Sequence changes in a nanobody designed against a Mycena protein

The target is the bacteriophage T5 Orf172 DNA-binding domain-containing protein from Mycena.

Target sequence: MHSLLRAALRAPPSPSDKAGTFYMYEIRPRQPNRPVRRAQAKLGRAKDPLKRKVQWFRKCRGQRQRWWCYWRVPFAAKFERLIHLHFKLRGAWLGRQPCDFCPTKHQEKYDLEACGGRAGVRAAVELYLGLLRWRILRVDM

Starting nanobody, numbered sequentially rather than by an antibody scheme: QVQLQESGGGLVQAGGSLRLSCAASGSLSSNDVVGWYRQAPGKQREFVAISDSIISAAAGSVKGRFTISRDNAKNTVYLQMNSLEPEDTAVYYCNVAKGFNEYWGQGTQVTVSA

A model of the two together, with the target as the first chain:
Amino acid sequence: MHSLLRAALRAPPSPSDKAGTFYMYEIRPRQPNRPVRRAQAKLGRAKDPLKRKVQWFRKCRGQRQRWWCYWRVPFAAKFERLIHLHFKLRGAWLGRQPCDFCPTKHQEKYDLEACGGRAGVRAAVELYLGLLRWRILRVDM
Amino acid sequence: QVQLQESGGGLVQAGGSLRLSCAASGSLSSNDVVGWYRQAPGKQREFVAISDSIISAAAGSVKGRFTISRDNAKNTVYLQMNSLEPEDTAVYYCNVAKGFNEYWGQGTQVTVSA
């Protein structure tokens, strides 16, 4: 196991960490049936994933979201950091990216194929829930 | 397209061991995510073990009793199951995520008697 992953697994959550959700969605163009040059996923956390879905839809108006699922987790900041580390180590991270439709430079975008697709992301999430001995509480969307 | 065929299931006494095999009809590479899941009657399918290019691990419920491995030259994924308990009784499924595709085997029955 990579030493950074071992350290991240063993580190206690910060005192301000809270229960929440970890979510995944595919970034899609709003124009239907437009070919996608590179499938991209957004991996993030939220206290309320449905509210976050509306926030992103309103903020990034040239894009739509294909939400697959979210998981309820007891320490959302720790979990998000762990999953992002995993996919950065796989070489799937796309770096900071400017957005044509909002002032945010997005840091949570990943090459979906390099993640192993939806199944690969789900597998990694559920692997780390198992390693942490956290219950798998998935909500499919 | 990849087809997966599990083998090595059967009846075993508690405390015993089994090794499950999953033969893939196509090439496996280190970037493929391979795994084992199980489903007991009346329960949801659950994660058992996963391996990808970064990490290999089993679920906490099997506490180092189960080990996933693979031989990419033989296009085969393994699950070594030691110290089996009656609670491990389930149908075990092989899973491969390759690019945008997900493949499942048909499953192999493992039954652990007291």

Every structure described here is a prediction, and all binding outcomes are computed from those structures rather than measured.

The first variant changes alanine 97 to glycine in the binder's CDR3 and is predicted to bind much worse than the starting design, which remains the reference, meaning the best design so far. Ala97 rests against target Ala119, whereas the glycine variant has no reliable placement on the target. Glycine removes a methyl group and frees the backbone, and either effect may matter in this version of the loop.

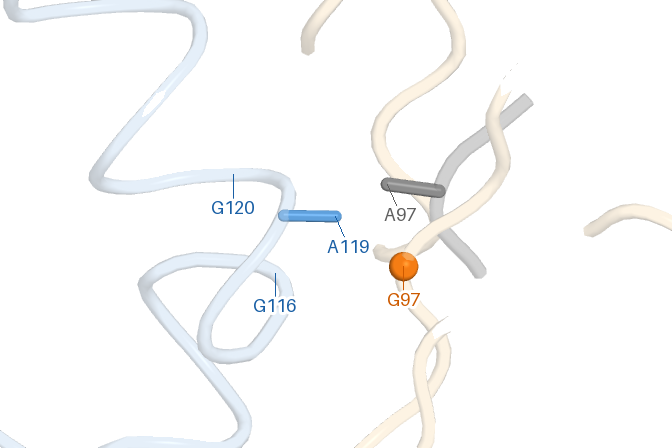
Alanine 97 to glycine near target Gly116, Ala119 and Gly120, with the old side chain in gray, the new residue in orange and the target in blue. Throughout, dashed lines are the polar contacts of just the one model drawn; some don't hold up in repeat predictions, and the text doesn't count them.

Pairing isoleucine 54 to valine in CDR2 with alanine 97 to glycine is computed to be unfavorable, though less severely than the glycine alone. Val54 meets the same target residues as isoleucine, His86, Leu89 and Arg90, while Gly97 gives up Ala119 and finds no lasting partner. Valine thus seems to soften the penalty, for reasons the contacts do not reveal. Neither change is kept.

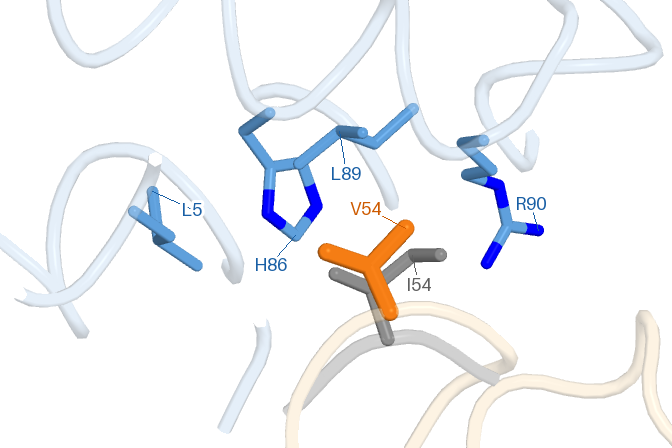
Isoleucine 54 to valine beside target Leu5, His86, Leu89 and Arg90.

With isoleucine 50 to valine and serine 53 to glycine, both in CDR2, the nanobody is predicted to bind worse. Ile50 spans target Ala123 and Leu127, one helical turn apart, but the shorter valine reaches only Leu127. Gly53 loses the serine's faint contact with target Arg90, and binder Asp52 trades its packing against that arginine for a backbone hydrogen bond. Thinner packing or a looser loop could be responsible, and the reference stands.

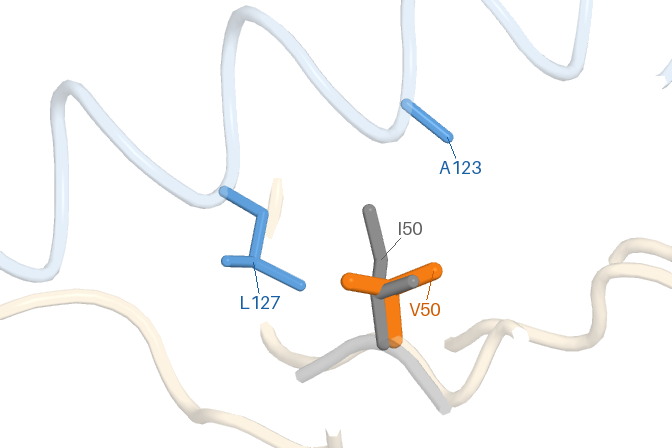
Isoleucine 50 to valine with target Ala123 and Leu127.

Changing aspartate 52 to tyrosine and isoleucine 54 to phenylalanine is computed to be strongly unfavorable. In the reference, Asp52 hydrogen-bonds to target His86 and forms a salt bridge with Arg90, while Ile54 lies against both of these and Leu89. Two aromatic rings remove the negative charge and may crowd this part of CDR2. No dependable complex emerges, and both changes are dropped.

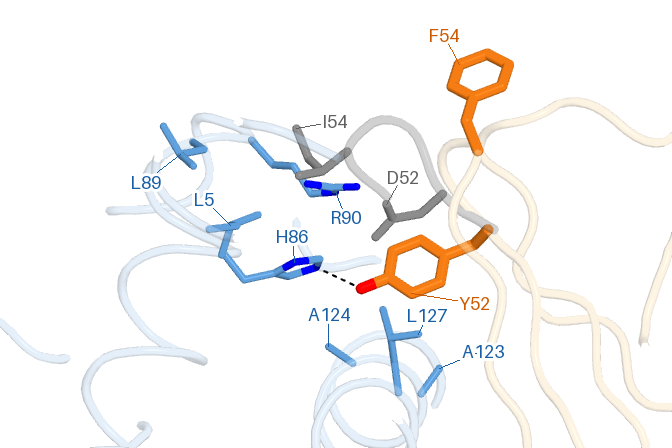
Aspartate 52 to tyrosine and isoleucine 54 to phenylalanine among target residues including His86, Leu89, Arg90 and Leu127.

A variant carrying alanine 57 to tyrosine in CDR2 and glycine 99 to asparagine in CDR3 is predicted to bind far worse and is discarded. Ala57 normally touches target Leu131, and Gly99 makes a main-chain hydrogen bond with the backbone of target Gly117. Tyrosine may be too bulky, or asparagine may hinder the close approach of the two backbones, but the variant's placement is too uncertain to tell.

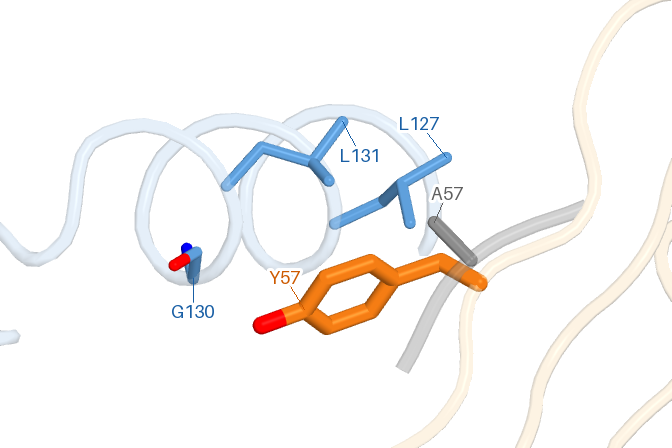
Alanine 57 to tyrosine near target Leu127, Gly130 and Leu131.

Aspartate 52 to phenylalanine, made alone, is computed to be highly unfavorable, so the aspartate stays. A phenyl ring can supply neither the hydrogen bond to target His86 nor the salt bridge to Arg90, and the binder no longer settles convincingly on the target. This single change suggests that the site calls for a compact, negatively charged partner.

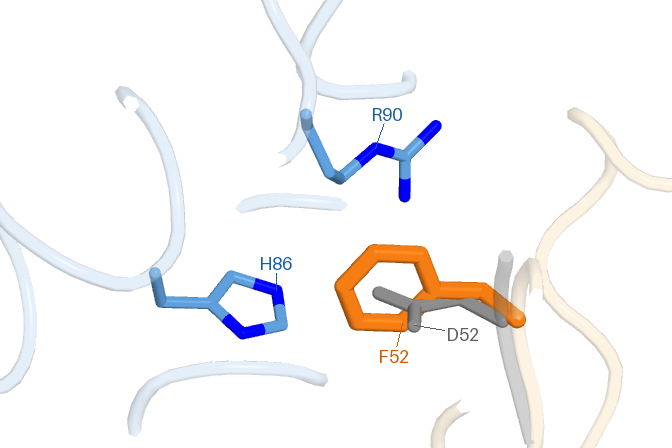
Aspartate 52 to phenylalanine, overlaid on the reference pose, with target His86 and Arg90.

Combining isoleucine 54 to valine with phenylalanine 100 to isoleucine in CDR3 gives a variant predicted to bind better, and it becomes the reference. Val54 retains target His86, Leu89 and Arg90. Where Phe100 covered target Ala39, Leu112 and Glu113, Ile100 here engages only Leu112, and Val33 in the binder's CDR1 now meets target Gly120. Smaller side chains may let the nanobody seat more closely, although this comparison does not separate the two changes.

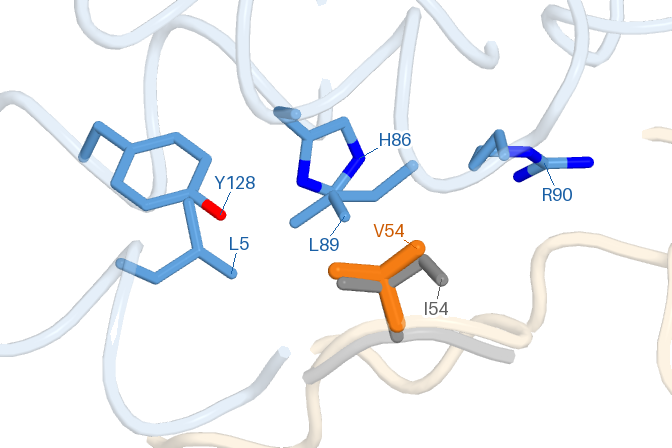
Isoleucine 54 to valine with target Leu5, His86, Leu89, Arg90 and Tyr128.

On this reference, alanine 97 to glycine is computed to be favorable and is carried forward. Ala97 by now only grazes target Gly116, Ala119 and Gly120, so its methyl group may be dispensable. Gly97 stays lightly in touch with the first two, and the binder's framework residue Phe47 gains contact with target Ala123. This variant differs from the unfavorable second one only in having isoleucine instead of phenylalanine at position 100, which suggests that the two CDR3 positions are coupled.

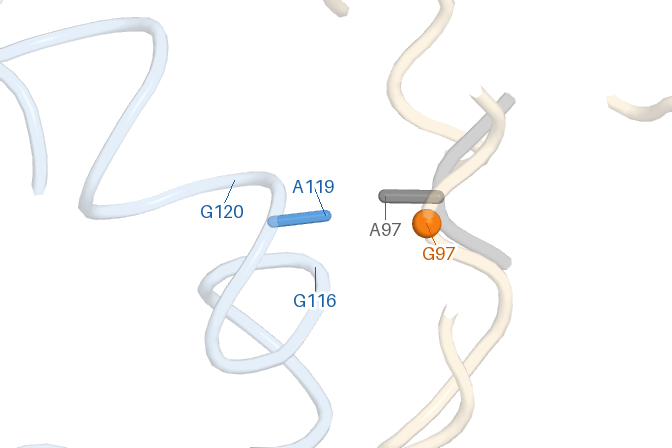
Alanine 97 to glycine opposite target Gly116, Ala119 and Gly120.

Aspartate 52 to arginine together with isoleucine 100 to leucine is computed to be very unfavorable, and neither is retained. In the reference, Asp52 pairs with target His86 and Arg90, and Ile100 now lies against target Leu112 and Glu113. The variant has no well-defined binding mode. Repulsion between the new arginine and Arg90 is a likely cause, but leucine's different branching may contribute.

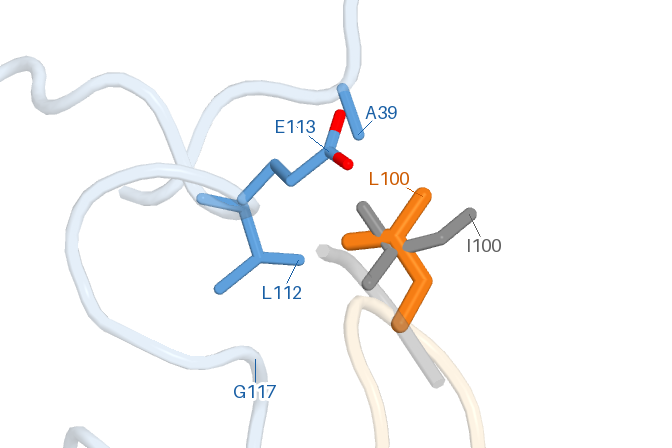
Isoleucine 100 to leucine near target Ala39, Leu112, Glu113 and Gly117.

Changing alanine 57 to serine and isoleucine 100 to valine yields a design predicted to bind better, which takes over as the reference. Ser57 rests on target Leu127, as alanine did in the preceding reference, and Val100 preserves the contacts with target Leu112 and Glu113 using one carbon fewer. The binder's framework residue Lys63 also comes to lie against target Leu131. A small adjustment in fit may explain the gain, which cannot be assigned to either change alone.

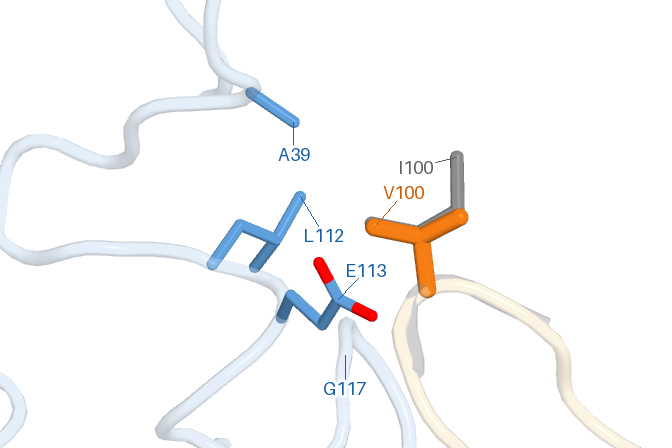
Isoleucine 100 to valine near target Ala39, Leu112, Glu113 and Gly117.

Valine 33 to threonine in CDR1 is computed to be about neutral, and valine is kept. Threonine has a similar shape and maintains the contact with target Gly120 while adding a hydrogen bond to Arg90; binder Ile50 also picks up target Ala124. The cost of taking a hydroxyl group out of water may offset these additions.

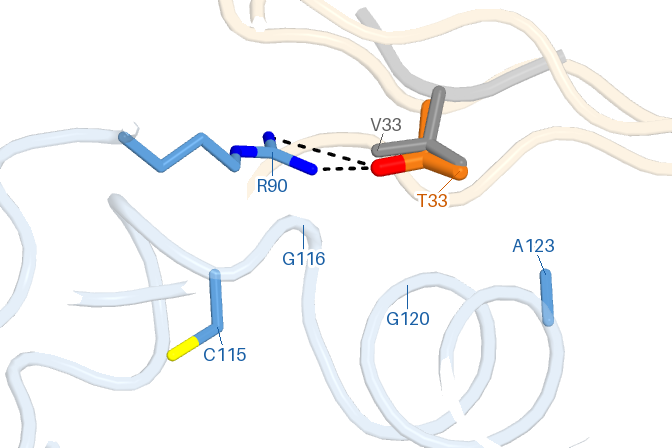
Valine 33 to threonine with target Arg90, Cys115, Gly116, Gly120 and Ala123.

With valine 33 to leucine and glycine 97 to leucine, the binder is predicted to bind much worse, leaving the reference in place. Val33 sits against target Gly120, and Gly97 skims Gly116 and Ala119. Such small target residues allow a close approach that probably leaves little room for two leucines, and the variant cannot be positioned with any certainty.

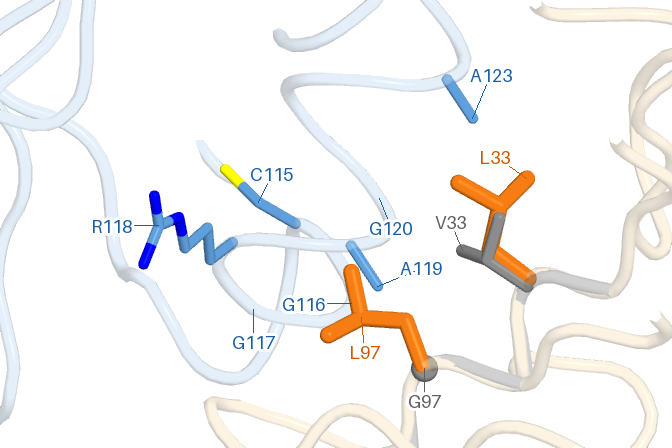
Valine 33 to leucine and glycine 97 to leucine, overlaid on the reference pose, with target Cys115 through Gly120 and Ala123.

The CDR1 change of asparagine 31 to isoleucine is computed to be strongly unfavorable and is not adopted. Asn31 is linked to target Arg90 by a backbone hydrogen bond, whereas Ile31 makes no persistent contact. The reference's hydrogen bond from framework Tyr37 to target Arg122 also disappears. A branched, nonpolar residue may reshape the loop and shift the binder enough to affect distant contacts.

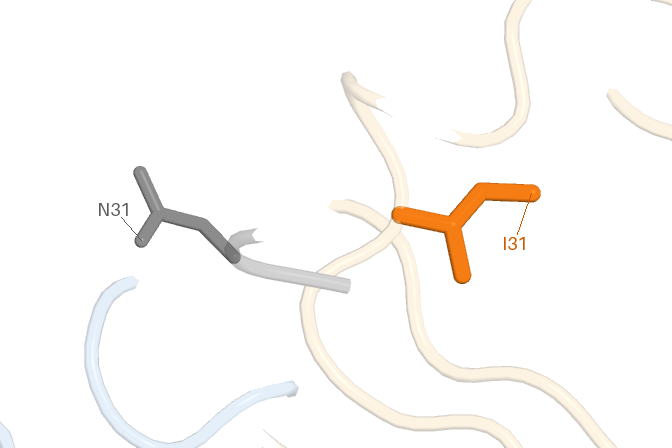
Asparagine 31 to isoleucine, with the earlier binder overlaid on the variant's pose and no target residue near enough to draw.

A variant with serine 57 to glycine and glutamate 102 to alanine is predicted to bind far worse and is set aside. Ser57 touches target Leu127 in the reference, while Glu102 in CDR3 lies along target Ala119 and forms a salt bridge with Arg122. With both side chains trimmed, no trustworthy complex is obtained. Loss of the charge pair is a plausible cause, though added flexibility in CDR2 cannot be excluded.

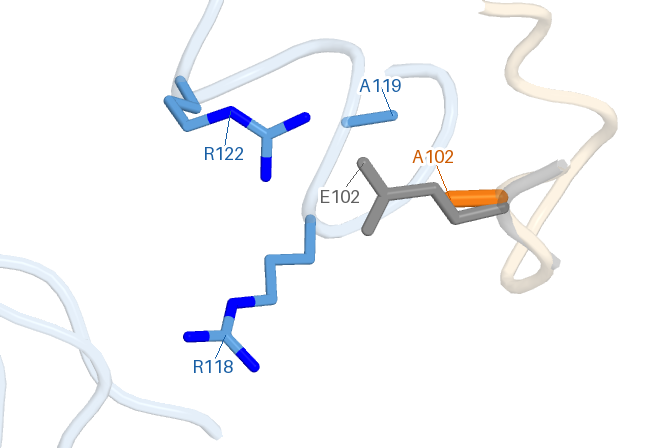
Glutamate 102 to alanine, overlaid on the reference pose, with target Arg118, Ala119 and Arg122.

Glycine 97 to asparagine is computed to be very unfavorable, so glycine remains. Asn97 brushes target Gly120 as well as Gly116 and Ala119, and binder Ile55 gains target His86 and Tyr128. However, binder Val33 parts from target Gly120, Phe47 from Ala123, and Tyr37 from its hydrogen-bond partner Arg122. The larger side chain appears to tilt the nanobody away from this helix without making a firm contact of its own.

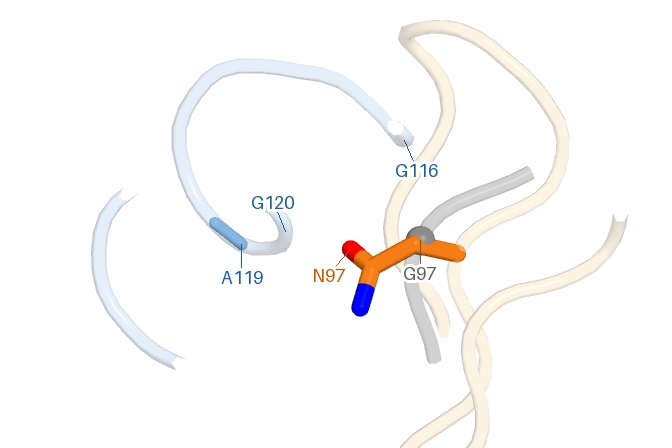
Glycine 97 to asparagine opposite target Gly116, Ala119 and Gly120.

After a change of isoleucine 55 to arginine in CDR2, the nanobody is predicted to bind much worse, and the reference is unchanged. Ile55 nestles against target Met1 and Leu127, both hydrophobic. A long, charged side chain is probably a poor match for that patch, and the modelled binding mode becomes unreliable.

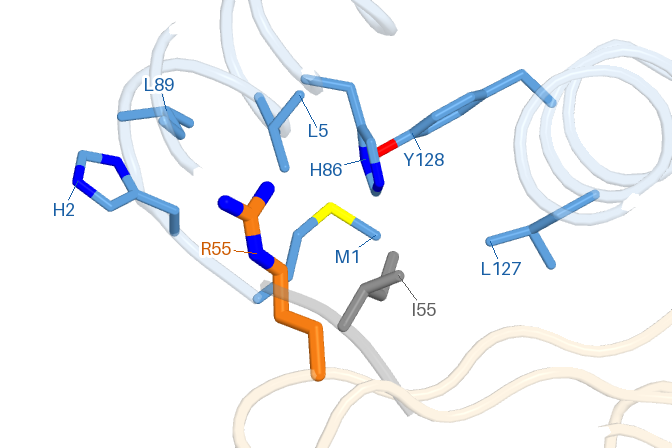
Isoleucine 55 to arginine, overlaid on the reference pose, among target residues including Met1, Leu5, Leu127 and Tyr128.

Introducing glycine 97 to serine with glycine 99 to tyrosine is computed to be highly unfavorable, and both glycines are retained. Gly97 lies just within reach of target Gly116 and Ala119, and Gly99 hydrogen-bonds to target Gly117, backbone to backbone. The variant finds no clear placement, perhaps because one or both new side chains hold CDR3 away from this target loop.

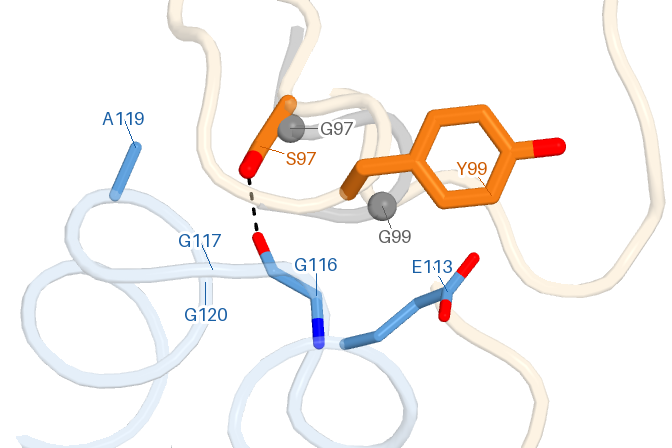
Glycine 99 to tyrosine and glycine 97 to serine with target Glu113, Gly116, Gly117, Ala119 and Gly120.

The variant changing valine 54 to serine is predicted to bind far worse and is not kept. Val54 fits against target His86, Leu89 and Arg90, whereas with serine the complex is poorly defined. Since isoleucine and valine both make these contacts, the site seems to need a branched nonpolar surface that a small polar residue cannot provide.

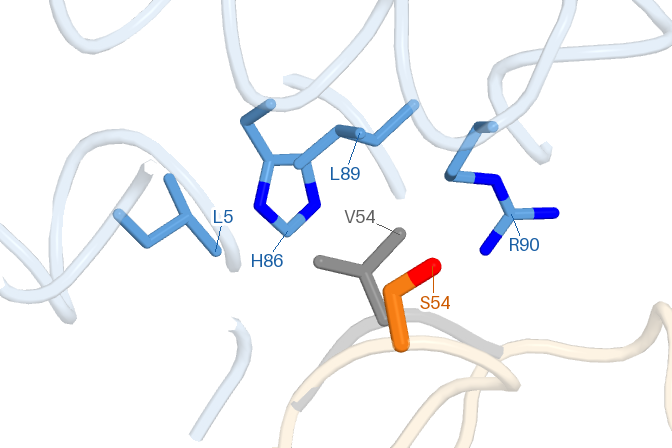
Valine 54 to serine, overlaid on the reference pose, with target Leu5, His86, Leu89 and Arg90.

The best design overall is the tenth variant, which is predicted to bind far better than the starting nanobody. It carries isoleucine 54 to valine, alanine 57 to serine, alanine 97 to glycine and phenylalanine 100 to valine.

Final sequence: QVQLQESGGGLVQAGGSLRLSCAASGSLSSNDVVGWYRQAPGKQREFVAISDSVISSAAGSVKGRFTISRDNAKNTVYLQMNSLEPEDTAVYYCNVGKGVNEYWGQGTQVTVSA

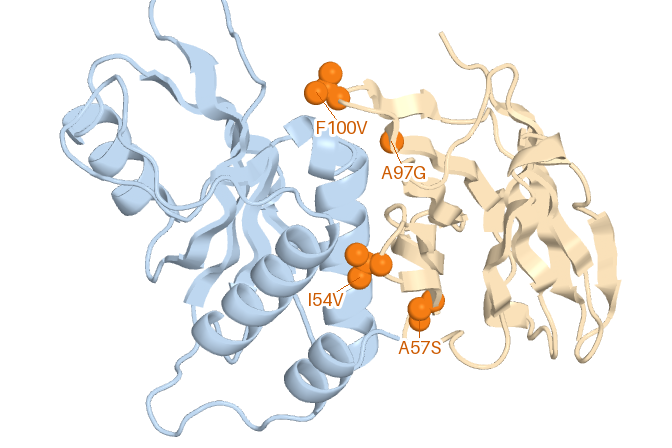
The whole final complex, with the target in pale blue, the binder in pale orange and the side chains that differ from the start as orange spheres.

The predictions favor a binder that combines acidic partners for the target's arginines with compact hydrophobic packing. Binder Asp52 engages target His86 and Arg90, and Glu102 pairs with Arg122, although the glutamate is only ever changed alongside another residue. Asn31 and Tyr37 add hydrogen bonds to the same arginines. Position 54 is best served by a branched aliphatic residue against target His86, Leu89 and Arg90. Hydrophobic Phe47, Ile50 and Ile55 gather around target Leu127, with a small residue at position 57 beside them.

Along the target stretch from Leu112 to Gly120, the predictions favor small binder residues: valine or threonine at 33, glycine at 99, valine or isoleucine at 100, and glycine at 97 once Phe100 has been replaced. They disfavor phenylalanine at 52, serine at 54, arginine at 55, isoleucine at 31 and asparagine at 97, each costly on its own. Paired changes also argue, less directly, against a positive charge at 52 and against added bulk facing the target's glycine-rich segment.